# Designing a minibinder against a bacterial cytochrome c

How does a binder grip a surface made largely of loops? This site on a bacterial cytochrome c mixes greasy isoleucines and a phenylalanine with polar backbone groups, so a partner must cover hydrocarbon without stranding polar atoms away from water.

Target sequence: MASGDNMKYGNEFAKLLLAGGFGLLFFCSTGSTALASAPKTGETGFTEHCAACHPAGGNIINPDRTLLRRDREKHGIKSAPDIVRIMRKPGEGMIAFDKNIITDKQAKEIADYIIKTFN

Starting binder, 92 residues: QAKRVKRLWKKNHKFFYKVVKNAPSVKEKMYANLMTQLAKKFAKDNGRIDKLSVDAFEEALEKFKALNPKSADAKKFIKIMEEFLKLMKKAV

The two are predicted to dock like this:
């Protein structure tokens, strides 16, 4: 019977596995959370153009016409195109935001933010 | 008090719409419009206004002044809106 045993090589193999495998998995797991920041283009546009009159989705001038889902639906405002239309041609009390002030892309981003945020 | 608020609005509302219309930036237009609409509401509500509306009006006036508008119309607008703010603070 051969009495050769390679058990001393296992110690070097264990060192390699610990250094490579654990370090890579640990670094990958911790690094992923740093990328959770989302773009704020719609939120920034809302803050700059809307929030003075619509703080937290309210309406200081006309409290019955808030940006909250219930009030939007009551007044037939259901989609982002509906909100963009109002931004371009509002009723009494709100200034119009033409395309030179808020581009079509920016207006859609604001409208999507309103729909997502004020329920 | 209510009579003074209504008289101040009736005397100046056409001028306020002129200032809003002719504002050279969207920020100046937005703040001027907010103040104009709150002054209208104050007059229509017989000189009644809530604390939230007064605070919003005061902030809008501060932001409008911070834009440093140069026109004589903008300076006159500020003076009249300061008078409205004084009446609003008495009403809360």
């Amino acid at each position: 019977m051969a009495s050769g045993d390679n058990m001393k090589y296992g110690n070097e193999f264990a060192k390699l596995l610990l250094a490579g495998g654990f370090g890579l998995l640990f670094f990958c797991s911790t690094g992923s959370t740093a990328l959770a920041s989302a773009p704020k283009t719609g939120e920034t546009g809302f803050t700059e153009h809307c929030a003075a009159c619509h703080p937290a989705g309210g309406n200081i001038i006309n409290p019955d016409r808030t940006l909250l889902r219930r009030d939007r639906e009551k007044h037939g405002i259901k989609s982002a195109p509906d909100i963009v239309r109002i931004m371009r041609k509002p009723g009494e009390g709100m200034i119009a935001f033409d395309k030179n002030i808020i581009t079509d892309k920016q207006a859609k981003e604001i409208a999507d933010y309103i729909i997502k945020t004020f329920n | 008090q209510a009579k003074r608020v209504k008289r101040l609005w009736k005397k100046n509302h056409k001028f306020f719409y002129k200032v809003v219309k002719n504002a050279p930036s969207v920020k100046e237009k937005m703040y001027a419009n907010l103040m104009t609409q709150l002054a209208k509401k104050f007059a229509k509500d017989n000189g009644r206004i809530d604390k939230l509306s007064v605070d919003a009006f005061e902030e809008a006036l501060e932001k409008f002044k911070a834009l440093n508008p140069k026109s004589a119309d903008a300076k006159k607008f500020i003076k009249i809106m300061e008078e409205f703010l004084k009446l609003m603070k008495k009403a809360v």

The binder's second helix lies across the site, with its third helix alongside. All structures and effects on binding here are computed estimates, untested by experiment. Every substitution is in the binder, and each mutant is compared with the template, the best design so far.

## Valine in place of Ser53

What does a greasier side chain do in the third helix? It is predicted to be harmless, and the template stays. Serine only grazes target Ile60, whereas valine rests against it. Binder Leu38 also reaches target Ile61, but binder Lys41 loses its hydrogen bond to the target's Ile60 backbone, perhaps cancelling the gain.

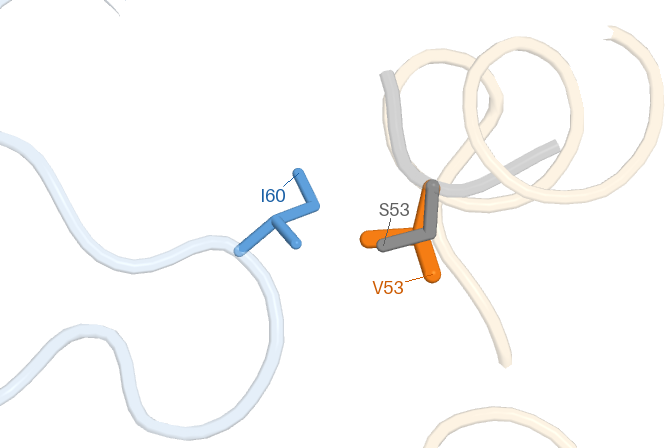
Valine in place of Ser53 near target Ile60, with the old side chain gray, the new one orange and target residues blue. Only one of the repeated predictions is pictured each time, with dashes for its possible hydrogen bonds; some don't hold up in repeat predictions, and the text doesn't count them.

## Arginine in place of Lys41

Does the choice of positive side chain matter in the second helix? The swap is predicted to be harmless and is not kept. Both residues donate a hydrogen bond to the target's Ile60 backbone. Binder Lys27 gains one to the target's Glu48 backbone, while binder Leu34 leaves target Ala52.

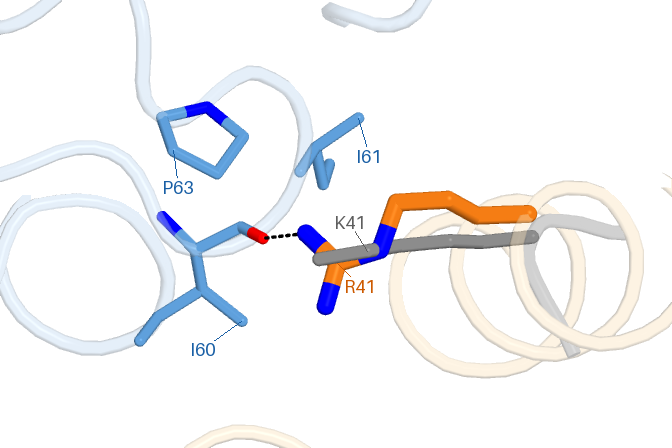
Arginine in place of Lys41, with target Ile60, Ile61 and Pro63.

## Aspartate in place of Ala56

What about a charge in the third helix? It is predicted to be very harmful. Alanine's methyl group touches target Ile60, and the mutant has no reliable placement, plausibly because a carboxylate gives up water for nothing beside hydrocarbon.

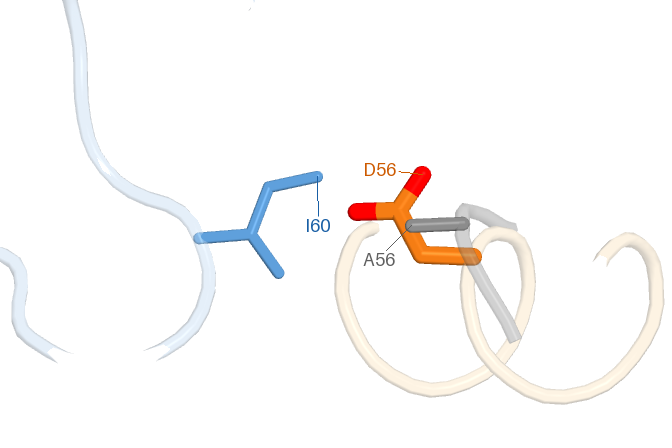
Aspartate in place of Ala56, with target Ile60.

## Histidine in place of Val26, glutamine in place of Glu28, leucine in place of Met30

How do three second-helix changes fare together? They are predicted to be helpful, and this mutant becomes the template. Histidine keeps valine's contacts with target Phe97 and Ile101 and adds Ile95. Leucine turns to Ile95 too, whereas methionine lay against target His49 and Ala52. Neither residue at position 28 steadily meets the target. Better coverage of greasy Ile95 may explain the gain, but no single substitution can claim it.

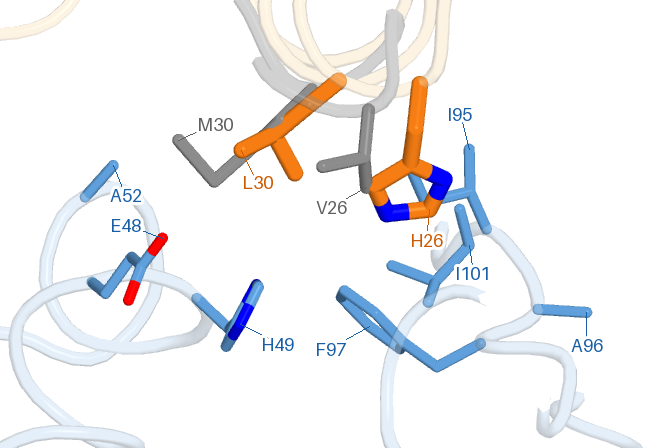
Histidine in place of Val26 and leucine in place of Met30, with target residues including His49, Ala52, Ile95, Phe97 and Ile101.

## Aspartate in place of Ser53, tryptophan in place of Ala56

Can the third helix take charge and bulk together? The pair is predicted to be very harmful. Both original residues are small and lie by target Ile60, and the mutant cannot be docked with confidence. Buried charge or crowding could be responsible.

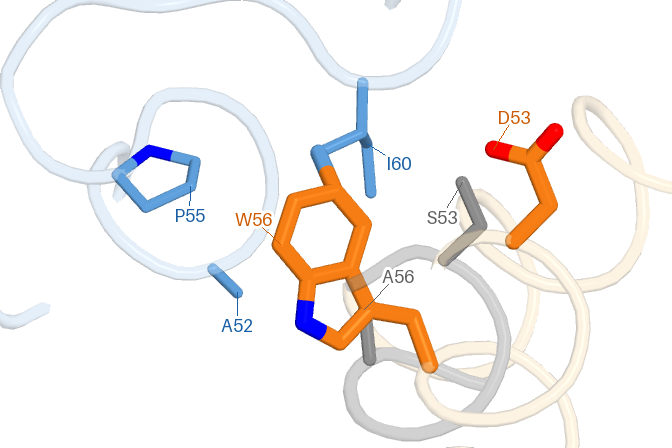
Aspartate in place of Ser53 and tryptophan in place of Ala56, with target Ala52, Pro55 and Ile60.

## Valine in place of His26, tyrosine in place of Lys41

What if valine returns and lysine gives way to a ring? The combination is predicted to be severely harmful, leaving the binding geometry uncertain. It removes both the histidine beside target Ile95, Phe97 and Ile101 and the amine bonded to the target's Ile60 backbone. Since the starting design docks with valine, tyrosine is the likelier suspect.

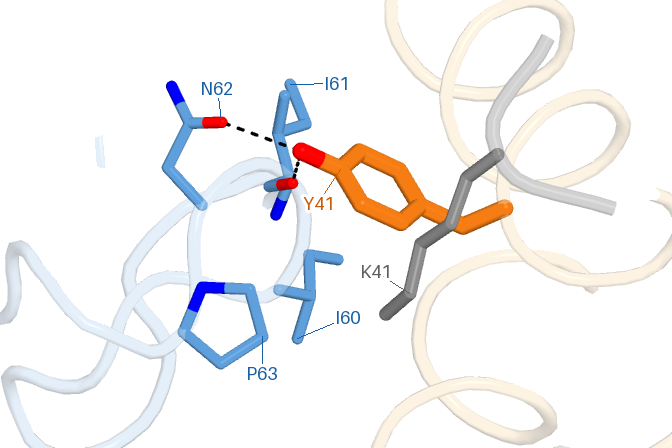
Tyrosine in place of Lys41, with target Ile60, Ile61, Asn62 and Pro63.

## Isoleucine in place of Lys41

Will plain hydrocarbon serve here? This substitution alone is predicted to be very harmful, and no dependable complex emerges. Isoleucine cannot donate lysine's hydrogen bond to the target's Ile60 backbone, and it also lacks lysine's reach and charge.

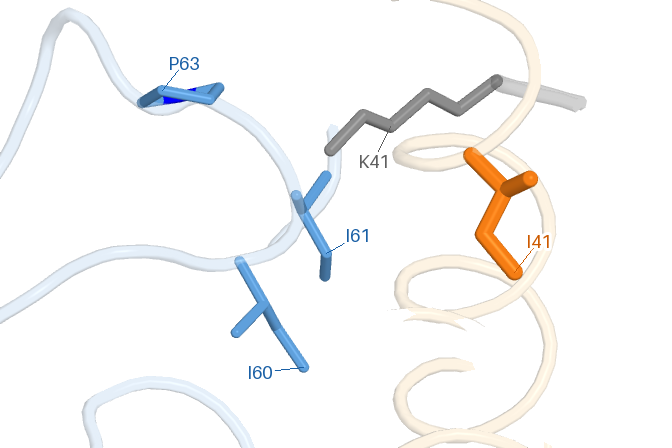
Isoleucine in place of Lys41, laid onto the earlier design's pose, with target Ile60, Ile61 and Pro63.

## Methionine in place of Leu38, aspartate in place of Lys41, leucine in place of Ala56

What happens when both helices change? The mutant is predicted to be very harmful and has no trustworthy pose. All three original residues meet target Ile60. Aspartate reverses lysine's charge and cannot donate to a backbone carbonyl, though either other substitution may share the blame.

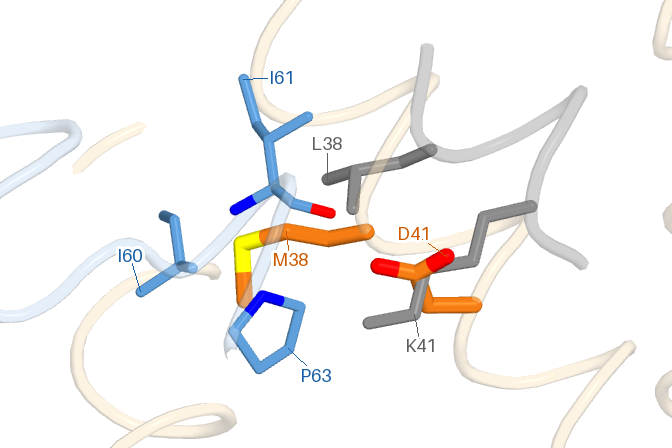
Methionine in place of Leu38 and aspartate in place of Lys41, with target Ile60, Ile61 and Pro63.

## Arginine in place of Asn33

Does a longer donor suit the middle of the second helix? It is predicted to be strongly harmful. Asparagine hydrogen-bonds to the target's Gly93 backbone while leaning on Ile95. The mutant's position is unresolved, perhaps because arginine overshoots such close quarters.

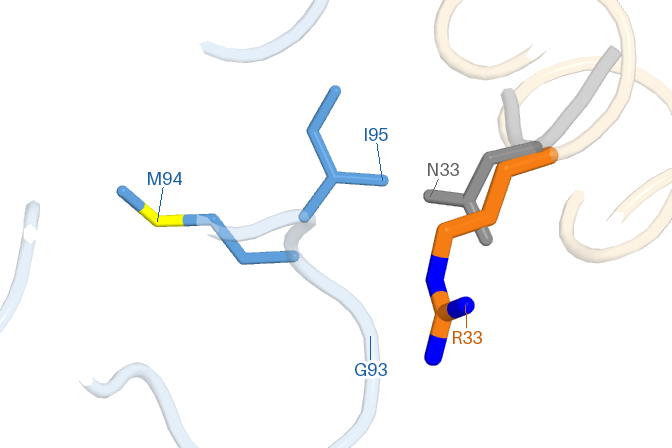
Arginine in place of Asn33, with target Gly93, Met94 and Ile95.

## Leucine in place of Gln37

Must this second-helix residue be polar? Leucine is predicted to be harmless, though it is not kept. It meets target Ile61 and Gly93 just as glutamine does, suggesting that shape counts more than the amide. Binder Leu38 gains target Ile61, while binder Lys40 loses a salt bridge to target Glu92.

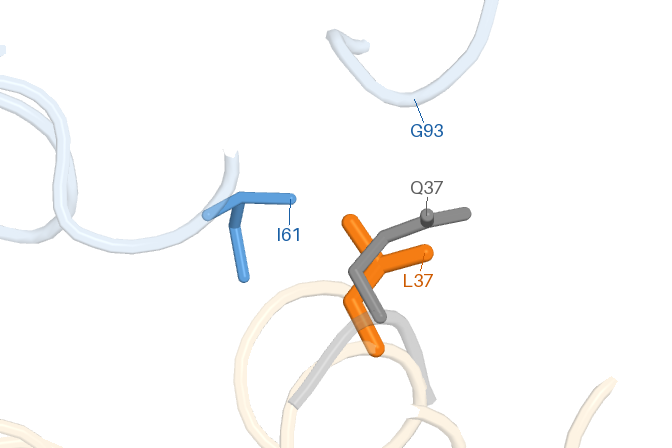
Leucine in place of Gln37, with target Ile61 and Gly93.

## Isoleucine in place of Leu30, valine in place of Leu34

Are greasy residues interchangeable along the second helix? These two are predicted to be very harmful. Position 30 shifts from target Ile95 to His49, and binder His26 loses Ile95 too. Valine keeps target Ala52 and Cys53 but misses Ile61, which binder Leu38 picks up. Both newcomers branch at the beta carbon, which may hurt fit and helix stability.

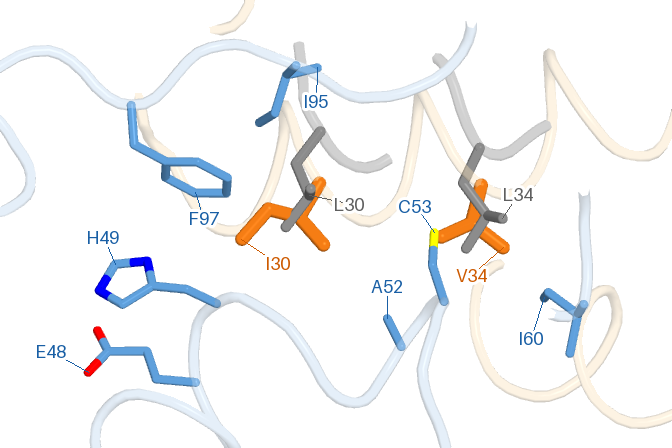
Isoleucine in place of Leu30 and valine in place of Leu34, with target residues including His49, Ala52, Cys53 and Ile95.

## Phenylalanine in place of Leu38

What does an aromatic ring do one turn further along? It is predicted to be very harmful. Phenylalanine adds target Ile61 to leucine's contact with Ile60, but binder Leu34 loses Ile61 and binder Lys41 loses its backbone hydrogen bond. The ring seems to displace its neighbors.

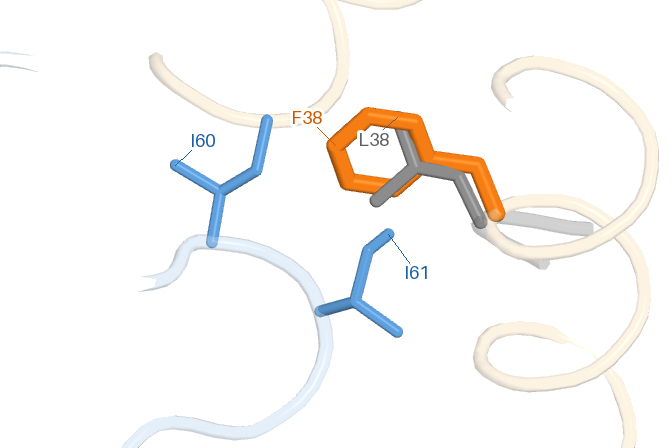
Phenylalanine in place of Leu38, with target Ile60 and Ile61.

## Glutamine in place of Leu52, valine in place of Ser53

What if a greasy and a polar position trade character in the third helix? The exchange is predicted to be helpful and gives a new template. Glutamine only brushes target Ile60, where leucine sat snugly, and valine takes over that role from the loosely touching serine. As before, binder Leu38 gains target Ile61 and binder Lys41 loses its hydrogen bond. Valine alone was neutral on the starting design, so glutamine or the altered background may matter.

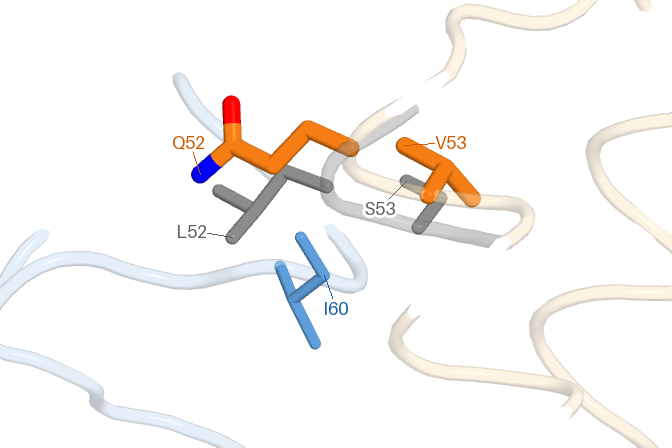
Glutamine in place of Leu52 and valine in place of Ser53, with target Ile60.

## Valine in place of Gln37, arginine in place of Ala56

How does shortening one side chain and lengthening another turn out? The pair is predicted to be very harmful. Yet valine still meets target Ile61 and Gly93, and arginine, like alanine, meets target Ile60. The contacts do not explain the loss.

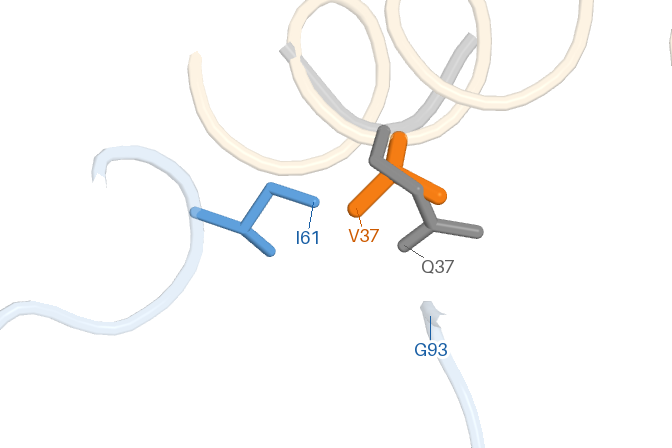
Valine in place of Gln37, with target Ile61 and Gly93.

## Valine in place of Gln37

And valine by itself? It too is predicted to be very harmful, so the previous loss need not involve arginine. Here it keeps target Ile61 but misses Gly93. Since leucine was tolerated, shortness or beta branching is a likelier cause than greasiness.

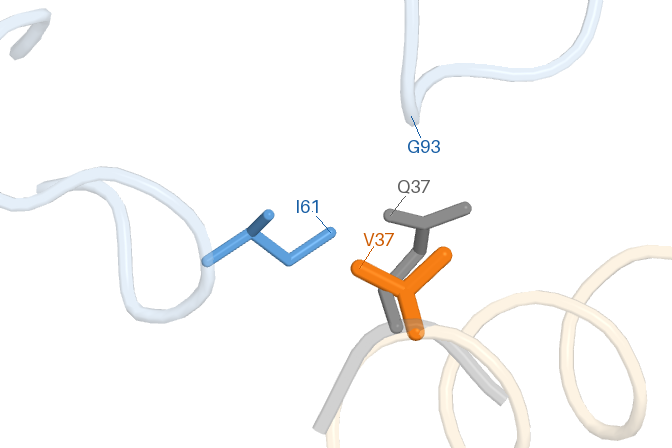
Valine alone in place of Gln37, with target Ile61 and Gly93.

## Isoleucine in place of both Leu30 and Leu34

Can leucine's isomer do the same work? The double substitution is predicted to be severely harmful. Position 30 slips from firm contact with target Ile95 to skimming Ile95 and Phe97. Position 34 retains target Cys53 but loses Ala52 and Ile61. Size is unchanged, which points to branching.

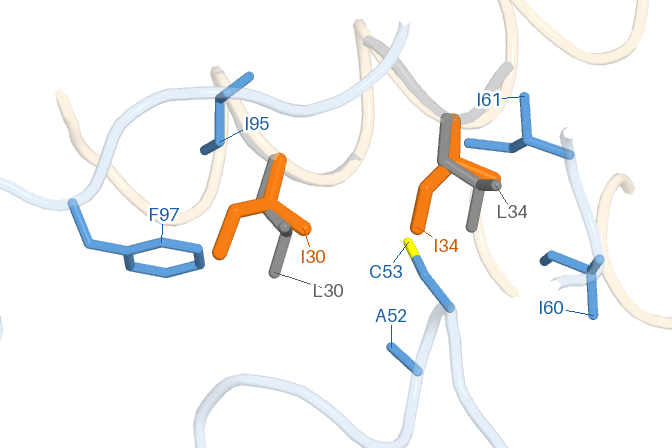
Isoleucine in place of Leu30 and Leu34, the old binder laid onto the new pose, with target residues including Ala52, Cys53, Ile61 and Ile95.

## Arginine in place of Lys41

How does arginine fare on the present template? It is predicted to be helpful and is carried forward. Lysine now merely skirts target Ile61 and Pro63, whereas arginine restores the hydrogen bond to the target's Ile60 backbone and lies against Pro63. Earlier, lysine already made that bond, which may be why the same swap then gained nothing.

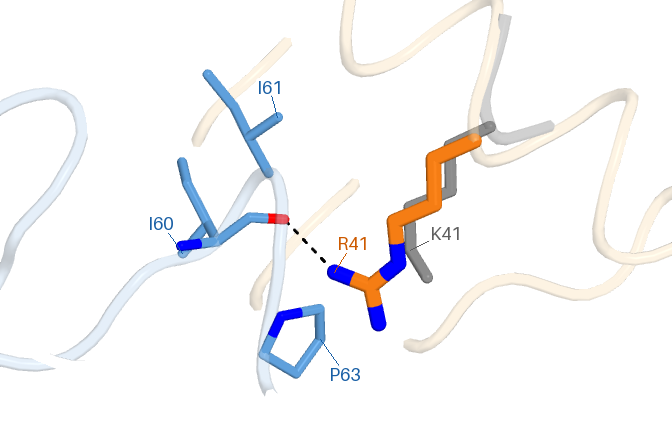
Arginine in place of Lys41, with target Ile60, Ile61 and Pro63.

## Glutamine in place of Asn33, phenylalanine in place of Leu38

Is there room for two larger side chains in the second helix? The mutant is predicted to be very harmful and cannot be placed reliably. It replaces the asparagine at target Gly93 and Ile95 and the leucine at target Ile60 and Ile61. Phenylalanine was already costly alone, so glutamine's own effect remains unknown.

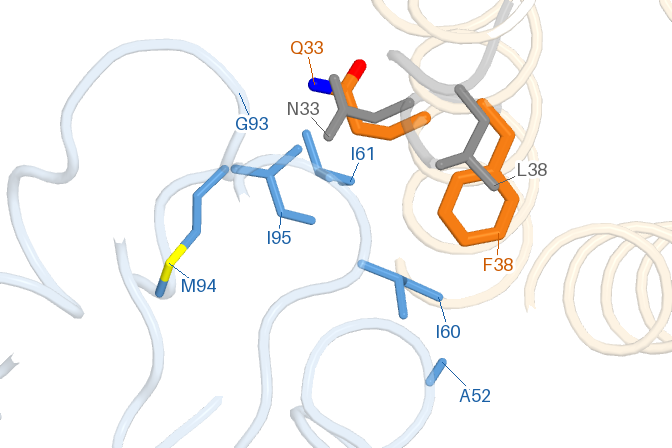
Glutamine in place of Asn33 and phenylalanine in place of Leu38, with target residues including Ile60, Ile61, Gly93 and Ile95.

## What this target wants from a binder

The best design carries His26, Gln28, Leu30, Arg41, Gln52 and Val53. It is predicted to be far better than the start, with a confidently modeled interface.

Final sequence: QAKRVKRLWKKNHKFFYKVVKNAPSHKQKLYANLMTQLAKRFAKDNGRIDKQVVDAFEEALEKFKALNPKSADAKKFIKIMEEFLKLMKKAV

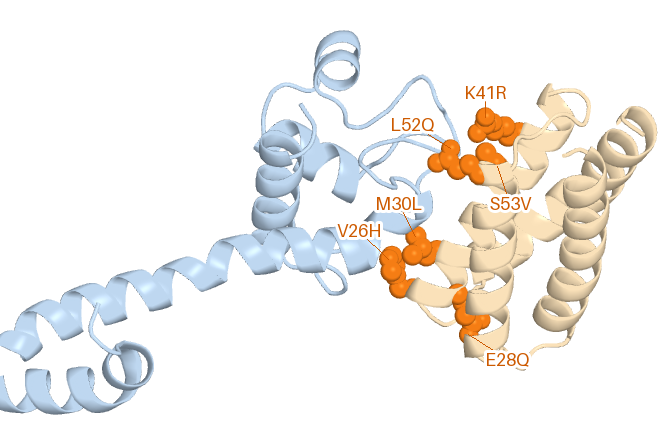
The final complex, with the target pale blue, the binder pale orange and side chains that differ from the start as orange spheres.

The predictions favor a second helix that covers two greasy patches. Binder His26, Lys29 and Leu30 gather around target Ile95, with histidine extending to Phe97 and Ile101. Binder Leu34 and Leu38 cover target Ile60 and Ile61, and position 37 takes glutamine or leucine against target Ile61 and Gly93.

They also favor donors that meet the target's backbone: compact Asn33 at target Gly93, long, positive Arg41 at target Ile60, and Lys27 at target Glu48. In the third helix, they support Gln52 paired with Val53, and alanine at 56.

In these models, the things to avoid are beta-branched residues at 30 and 34 together, valine at 37, phenylalanine at 38, arginine at 33, aspartate at 56, and giving up the long, positive side chain at 41.